Biochemist: The target is a DUF2288 domain-containing protein from Gammaproteobacteria: MTEINSAGEPLSPADELRAKLVSDTARINWRELERFYAKGQVVLVSAELDLIETAAAVAQDDKQKVEAWIKSGELGGVMAETAQRWHDESYELWAVVVAPWVLVQDKSV

The starting binder is this nanobody: QLQLVESGGGLVQAGGSMRLSCAASRNVVNSTLGWHRQAPGKQRELVAKIKPSSTDYADSVKGRFTISRDNTKNTVYLQMNSLKVEDTAVYYCAAEFEIVGTSYWGQGTQVTVSS

Computed backbone of the complex, before any changes:
């Protein structure tokens, strides 16, 4: 149903999506994500980007923004060396699912 | 900027072998990487593509060409064996990002097979 902001007004559809993505974002161990990584479903989000805004753009099929981030290198896959290091360290990441993709970000708590 | 740079092309005798390389300037680990070619006067055609879990080849090159990737170097390769004159073309590297449905292309490298 429609959520309400702190001023008592209904959230816009964009605000509702952001709220849902915030709610769905979790700190998770890389080893829990390796099965998705093996399928090519893990997308690494640069620390320079806002994870929620990035996830929203993907969910809304905003091809212009997502394409620009791929071209700039701000979105991409996890390099094999990085994946191995994260495995060895039991590394924790921020993650949010935008099916079939799992967006992850290496950012401190 | 994402850039794809092909190398390894040149002149080779029929029956010979050649290895093409394509280096990406950015992370392409989760993309579908591939090789396409365009012979003079013909449309560009798929030669081979490689996904995380599979490979696919044009019928005309099956058994002769092998695509592979090295994700530690963001590089895709095309090993071409038993080359024929009809393999003469400009070979283009491509990276397709399924998340946006967009492909990025290199500038191409000429492969010429002489009889």
């Amino acid at each position: 149903m429609t959520e309400i902001n702190s001023a008592g007004e209904p959230l816009s559809p964009a605000d509702e999506l952001r709220a849902k993505l915030v709610s769905d974002t979790a700190r998770i161990n890389w080893r829990e994500l390796e099965r998705f990584y093996a399928k090519g479903q893990v997308v690494l989000v640069s620390a320079e980007l806002d994870l929620i805004e990035t996830a929203a753009a993907v969910a809304q099929d905003d091809k212009q923004k997502v394409e620009a981030w791929i071209k700039s290198g701000e979105l991409g896959g996890v390099m094999a060396e990085t994946a191995q290091r994260w495995h060895d360290e039991s590394y924790e990441l921020w993650a949010v699912v935008v099916a079939p993709w799992v967006l992850v970000q290496d950012k401190s708590v | 900027q994402l850039q794809l740079v092909e190398s390894g092309g040149g002149l080779v005798q029929a029956g010979g072998s050649m290895r093409l390389s394509c280096a990406a300037s950015r992370n392409v680990v989760n993309s579908t990487l591939g090789w396409h070619r365009q012979a003079p006067g013909k449309q560009r055609e798929l030669v081979a593509k490689i996904k995380p879990s599979s490979t696919d080849y044009a019928d005309s090159v099956k058994g002769r060409f092998t695509i592979s990737r090295d994700n530690t170097k963001n590089t895709v390769y095309l090993q071409m064996n038993s080359l024929k004159v009809e393999d003469t073309a400009v070979y283009y590297c491509a990276a397709e990002f399924e998340i946006v449905g967009t492909s990025y292309w290199g500038q191409g490298t000429q492969v010429t097979v002489s009889s």

Structural biologist: Every structure and outcome here comes from prediction, with no measured affinities behind them.

Biochemist: Numbering each chain sequentially, what does p.Glu98Val do in the binder's CDR3?

Structural biologist: Glu98 lies against target Trp101, and valine there is expected to hurt. The variant has no reliable pose, so I can only suggest that a short, branched side chain covers the ring less well.

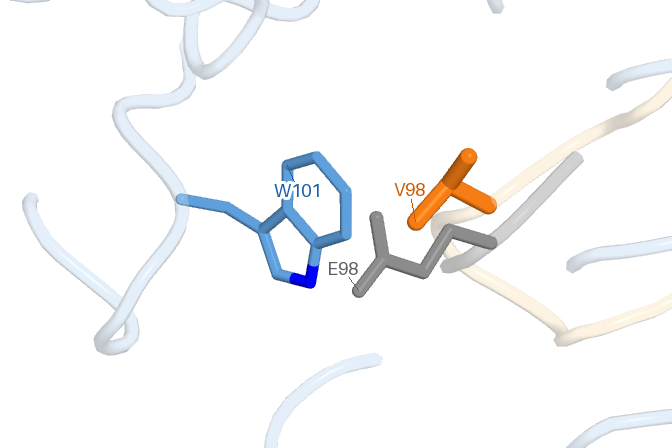
Binder p.Glu98Val beside target Trp101, with the old side chain gray, the new one orange and the target blue. Each close-up shows one of several predicted models, with close polar atoms joined by dashes; the text goes by what most predictions agree on, which may be fewer bonds.

Biochemist: And something larger against that same tryptophan, p.Glu98Trp?

Structural biologist: Predicted binding is reduced, again without a dependable pose. Since small and large hydrophobic replacements both lose, glutamate's polarity or flexibility may matter.

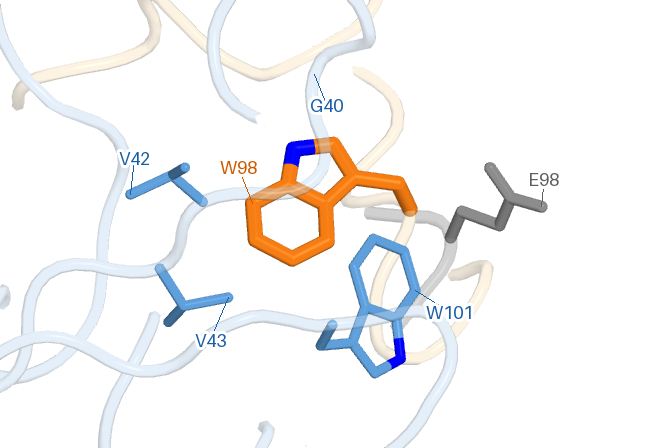
Binder p.Glu98Trp with target Gly40, Val42, Val43 and Trp101.

Biochemist: What about p.Val29Tyr in CDR1?

Structural biologist: Val29 rests on target Gly77. Predicted binding is essentially unchanged, so valine stays. Tyrosine meets target Tyr37 instead, perhaps trading one contact for another of similar worth.

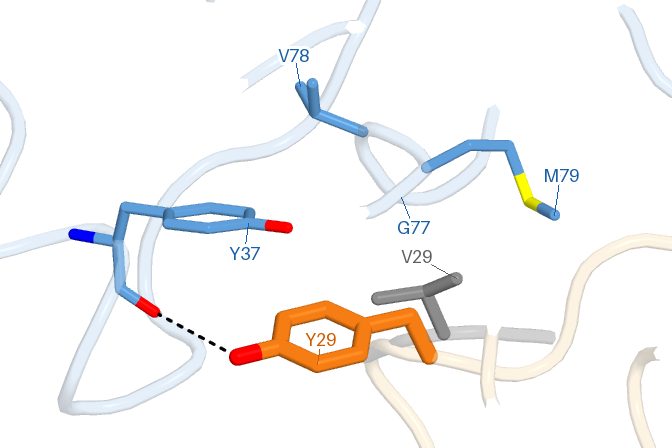
Binder p.Val29Tyr with target Tyr37, Gly77, Val78 and Met79.

Biochemist: How does p.Pro52Met fare in CDR2?

Structural biologist: Pro52 only grazes target Ala38, Lys39 and Gly40. The mutation is predicted to improve binding greatly, and this variant becomes the parent, the design that subsequent mutations are made on and compared with. Methionine settles against target Tyr37 and Gly40; its long, flexible, nonpolar side chain probably reaches surface that proline cannot.

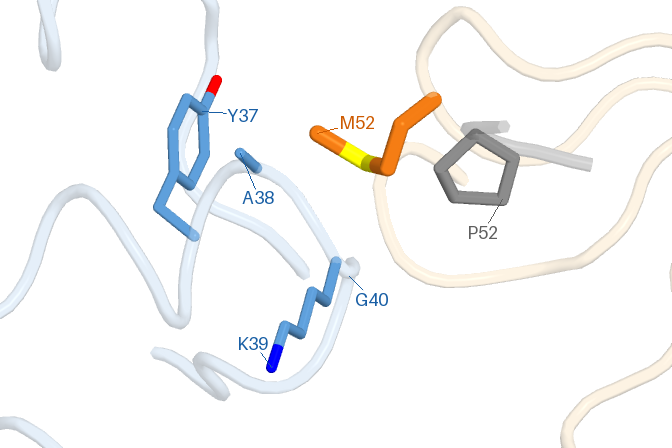
Binder p.Pro52Met with target Tyr37, Ala38, Lys39 and Gly40.

Biochemist: Back in CDR1, what happens with p.Asn27His?

Structural biologist: Asn27 sits against target Gly76 and Gly77, hydrogen-bonding to the latter's backbone. Histidine is expected to hurt badly. The binder cannot be placed with confidence, but a ring may fit this glycine loop less well than a compact amide.

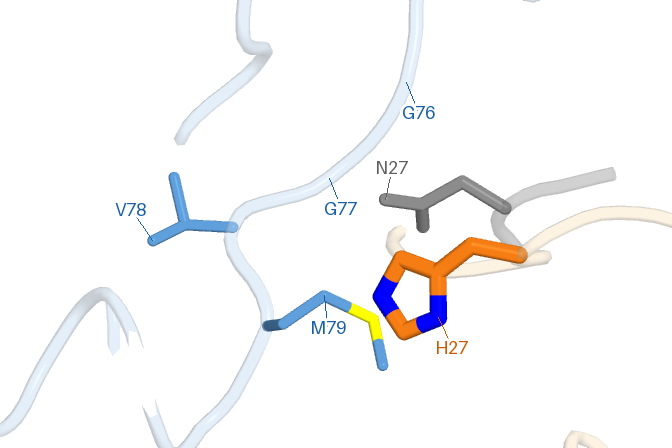
Binder p.Asn27His beside the target loop from Gly76 to Met79.

Biochemist: And p.Asn30Trp, nearby?

Structural biologist: In the parent, Asn30 contacts target Gly77. Predicted binding stays about level, and the mutation is not kept. Tryptophan spreads across target Val43, Ile70, Leu75, Gly76 and Gly77, while binder Val29 loses its contact with Gly77. That loss may offset the extra burial.

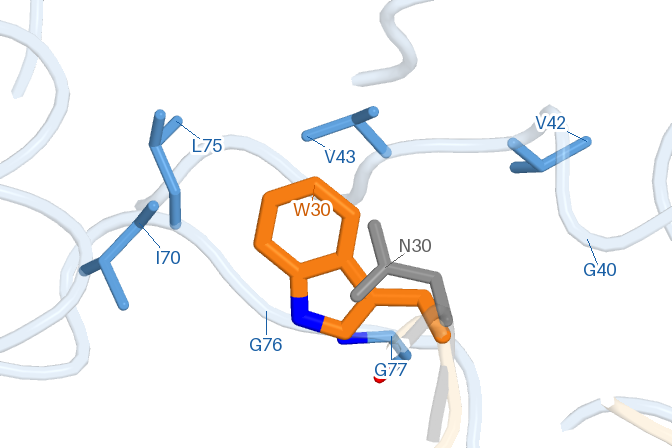
Binder p.Asn30Trp among target Val43, Ile70, Leu75, Gly76 and Gly77.

Biochemist: What if that asparagine on target Gly77 shrinks, with p.Asn30Ser?

Structural biologist: That is predicted to impair binding. Serine merely brushes target Gly40, Val42, Gly76 and Gly77, so it is probably too short to fill the space.

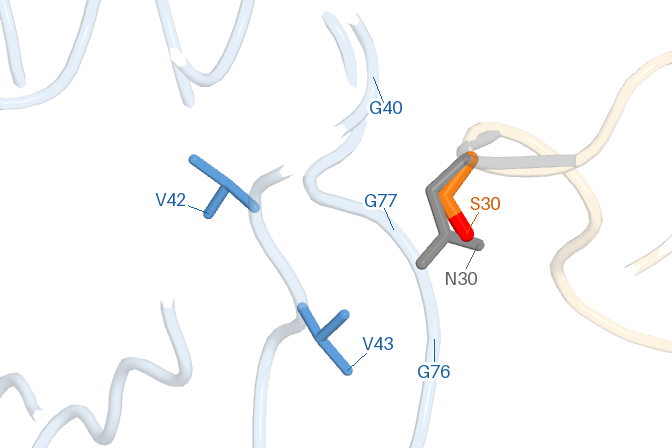
Binder p.Asn30Ser with target Gly40, Val42, Gly76 and Gly77.

Biochemist: What does p.Asn27Leu do?

Structural biologist: It replaces the amide bonded to the backbone of target Gly77, and predicted binding falls sharply. No trustworthy pose emerges. Leucine is similar in size, but its side chain cannot hydrogen-bond, which plausibly contributes.

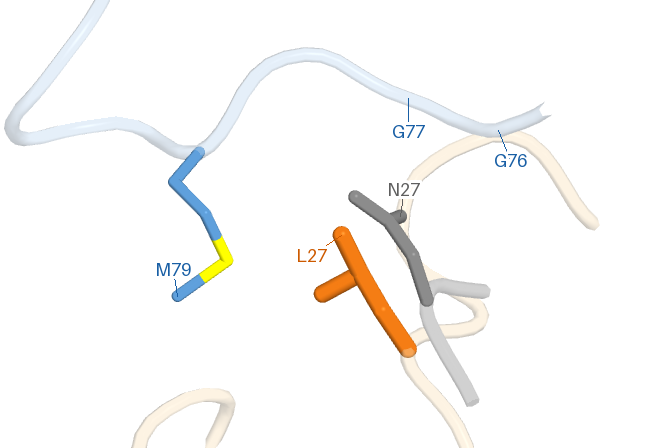
Binder p.Asn27Leu with target Gly76, Gly77 and Met79.

Biochemist: How about p.Asn30Arg?

Structural biologist: Exchanging the asparagine lying on target Gly77 for arginine is expected to hurt severely. The pose is uncertain, though a long, charged side chain may be hard to accommodate. Bulk alone is an unlikely cause, since tryptophan is tolerated.

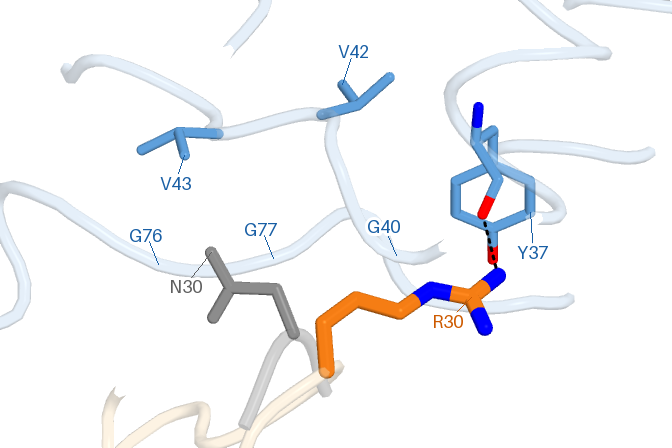
Binder p.Asn30Arg with target Tyr37, Val42, Val43 and Gly77.

Biochemist: What about a CDR3 pair, p.Glu98Lys/p.Val100Ile?

Structural biologist: Glu98 touches target Trp101, and Val100 meets Val66, Glu67 and Ile70 on a target helix. Predicted binding is greatly reduced, with no reliable arrangement to inspect. The charge reversal is suspect, given the other Glu98 replacements, but this variant cannot separate the two mutations.

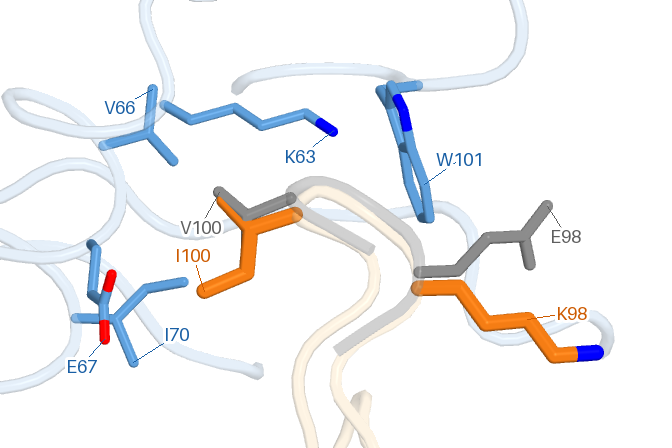
Binder p.Glu98Lys/p.Val100Ile with target Lys63, Val66, Glu67, Ile70 and Trp101.

Biochemist: And p.Met52Val?

Structural biologist: Met52 lies against target Tyr37 and Gly40, and valine is predicted to impair binding. It only skims target Ala38, Lys39 and Gly40, much as proline does, and binder Asn30 loses its contact with target Gly77. This position seems to need reach as well as hydrophobicity.

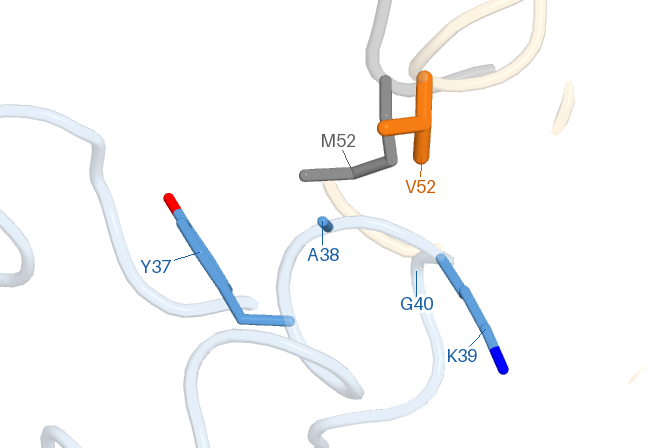
Binder p.Met52Val with target Tyr37, Ala38, Lys39 and Gly40.

Biochemist: What comes of p.Val100Ile/p.Gly101Asp?

Structural biologist: Val100 contacts target Val66, Glu67 and Ile70, while Gly101 has no consistent partner. The pair is expected to help, and both join Met52 in the parent. Ile100 keeps those contacts and adds target Lys63, which Asp101 just brushes. Binder Asn71 gains contact with target Ala80, while binder Thr102 loses its hydrogen bond and packing with target Glu67. Fuller coverage of the helix or attraction between aspartate and lysine could explain the gain; neither mutation is isolated.

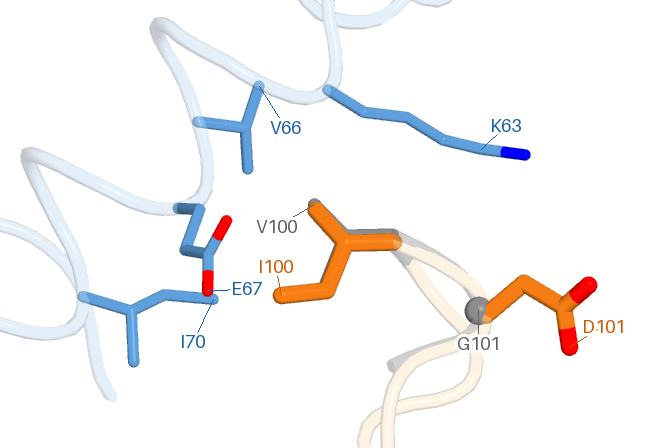
Binder p.Val100Ile/p.Gly101Asp with target Lys63, Val66, Glu67 and Ile70.

Biochemist: What does p.Lys51Pro do in CDR2?

Structural biologist: Lys51 makes only glancing contact with target Lys39 and Gly40. Predicted binding drops steeply. Proline finds no stable partner, binder Met52 loses target Ala38, and binder Asn71 loses target Ala80. Proline restricts the backbone and removes its amide hydrogen, so it may distort the loop presenting Met52.

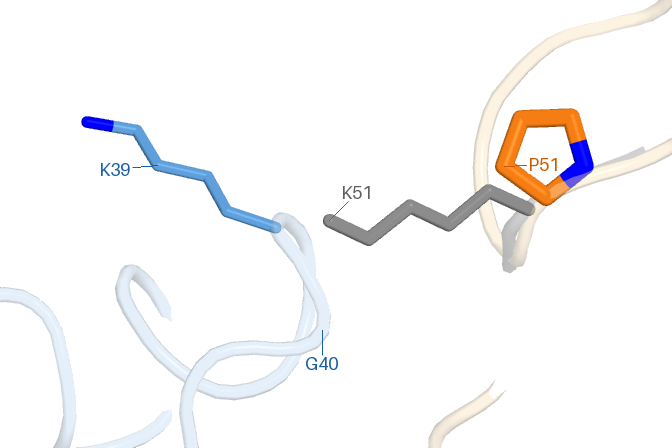
Binder p.Lys51Pro with target Lys39 and Gly40.

Biochemist: And p.Asn27Gln?

Structural biologist: Asn27 still lies on target Gly76 and Gly77, bonded to the backbone. Lengthening it by one carbon is predicted to impair binding greatly. Glutamine keeps the hydrogen bond and the Gly76 contact but no longer nestles against Gly77. In the binder's framework, Asn71 shifts from target Ala80 to Met79, and Thr72 loses target Glu81. The extra length may alter how the whole binder sits.

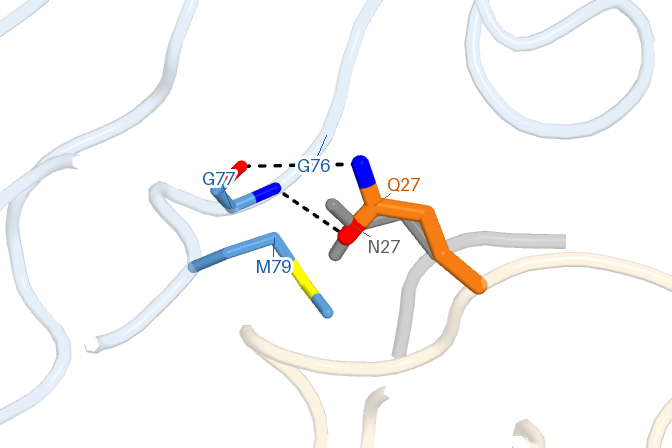
Binder p.Asn27Gln with target Gly76, Gly77 and Met79.

Biochemist: How does p.Asp101Pro/p.Thr102Asn fare?

Structural biologist: Asp101 lightly touches target Lys63, and Thr102 does the same with target Glu67. Together the mutations are expected to hurt a great deal. There is no convincing pose to explain why; proline might bend CDR3 unfavorably, but the asparagine could also contribute.

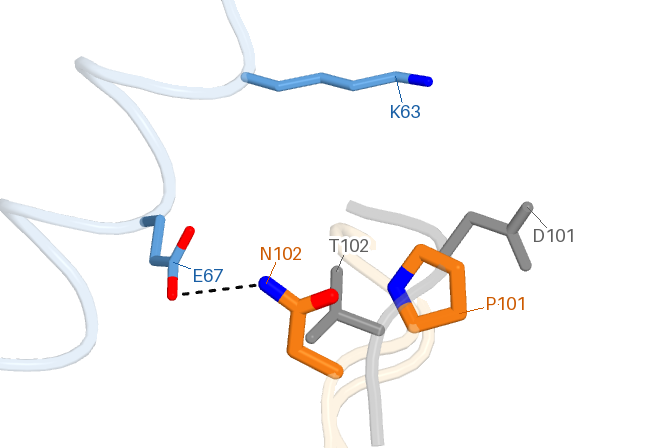
Binder p.Asp101Pro/p.Thr102Asn with target Lys63 and Glu67.

Biochemist: What about p.Glu96Tyr, also in CDR3?

Structural biologist: Glu96 has no persistent contact with the target. Predicted binding is improved, and Tyr96 enters the parent. Tyrosine has no such contact either, although binder Val29 gains one with target Val78. The contacts offer no direct explanation; an effect on loop shape or charge is possible.

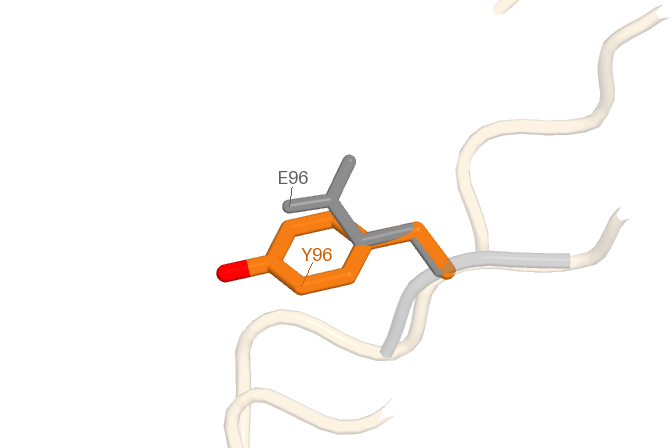
Binder p.Glu96Tyr, with no target residue close enough to be drawn.

Biochemist: And p.Arg26Gln/p.Asn27His in CDR1?

Structural biologist: Arg26 lies along target Lys71 and Ser72 and bonds to the Lys71 backbone, while Asn27 holds target Gly76 and Gly77. Predicted binding is much reduced, so the parent stands. Both backbone hydrogen bonds survive, His27 adds target Met79, and binder Asn30 gains a bond to the Gly77 backbone. However, Gln26 lacks arginine's packing, binder Gln1 loses its backbone bond with target Lys71, and binder Val29 loses target Val78 and Met79. Histidine's poor showing alone makes it a likely contributor, though its share here is unresolved.

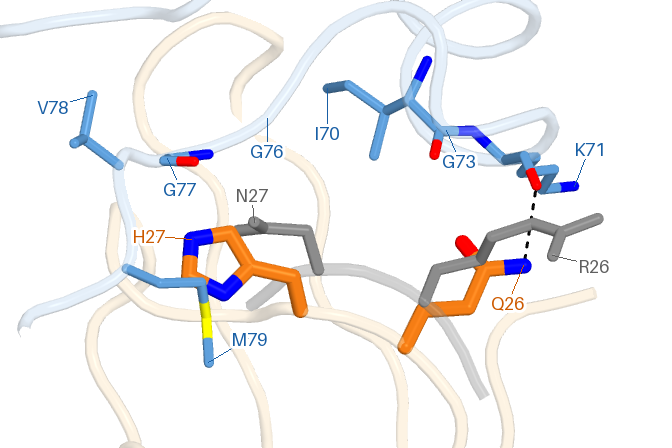
Binder p.Arg26Gln/p.Asn27His with target Lys71, Gly76, Gly77, Val78 and Met79.

Biochemist: Which variant ranks highest overall?

Structural biologist: The one carrying p.Pro52Met/p.Glu96Tyr/p.Val100Ile/p.Gly101Asp, whose predicted binding is greatly improved over the start: QLQLVESGGGLVQAGGSMRLSCAASRNVVNSTLGWHRQAPGKQRELVAKIKMSSTDYADSVKGRFTISRDNTKNTVYLQMNSLKVEDTAVYYCAAYFEIIDTSYWGQGTQVTVSS

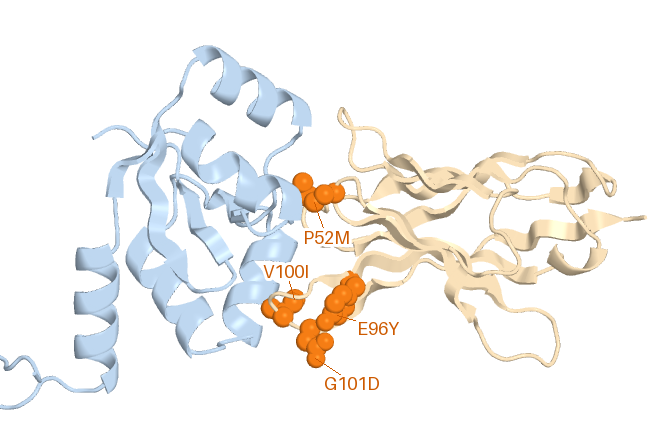
The whole final complex, with the target pale blue, the binder pale orange and side chains that differ from the start as orange spheres.

Biochemist: So what does this target want from a binder?

Structural biologist: In CDR1, the predictions favor a close fit to the target's backbone. Asn27 on target Gly76 and Gly77 far outranks histidine, leucine and glutamine, so a hydrogen bond alone seems insufficient. Asn30 bonds to the backbone of target Val42, and Arg26 to that of target Lys71. Aromatic replacements at binder positions 29 and 30 bring no clear gain. In CDR2, position 52 favors a long, flexible, nonpolar side chain that reaches target Tyr37.

In CDR3, the favored design sets hydrophobic Phe97, Ile99 and Ile100 against a target patch that includes Val58, Val66 and Ile70. Glu98 stays on target Trp101, and Tyr104 hydrogen-bonds to target Glu67. Ile100 and Asp101 are favored as a pair, and Tyr96 appears to help indirectly.

The predictions argue against replacing binder Asn27 or Glu98, putting serine or arginine at position 30, and shortening Met52. They also disfavor proline at position 51, and possibly at 101, even though those residues hardly meet the target.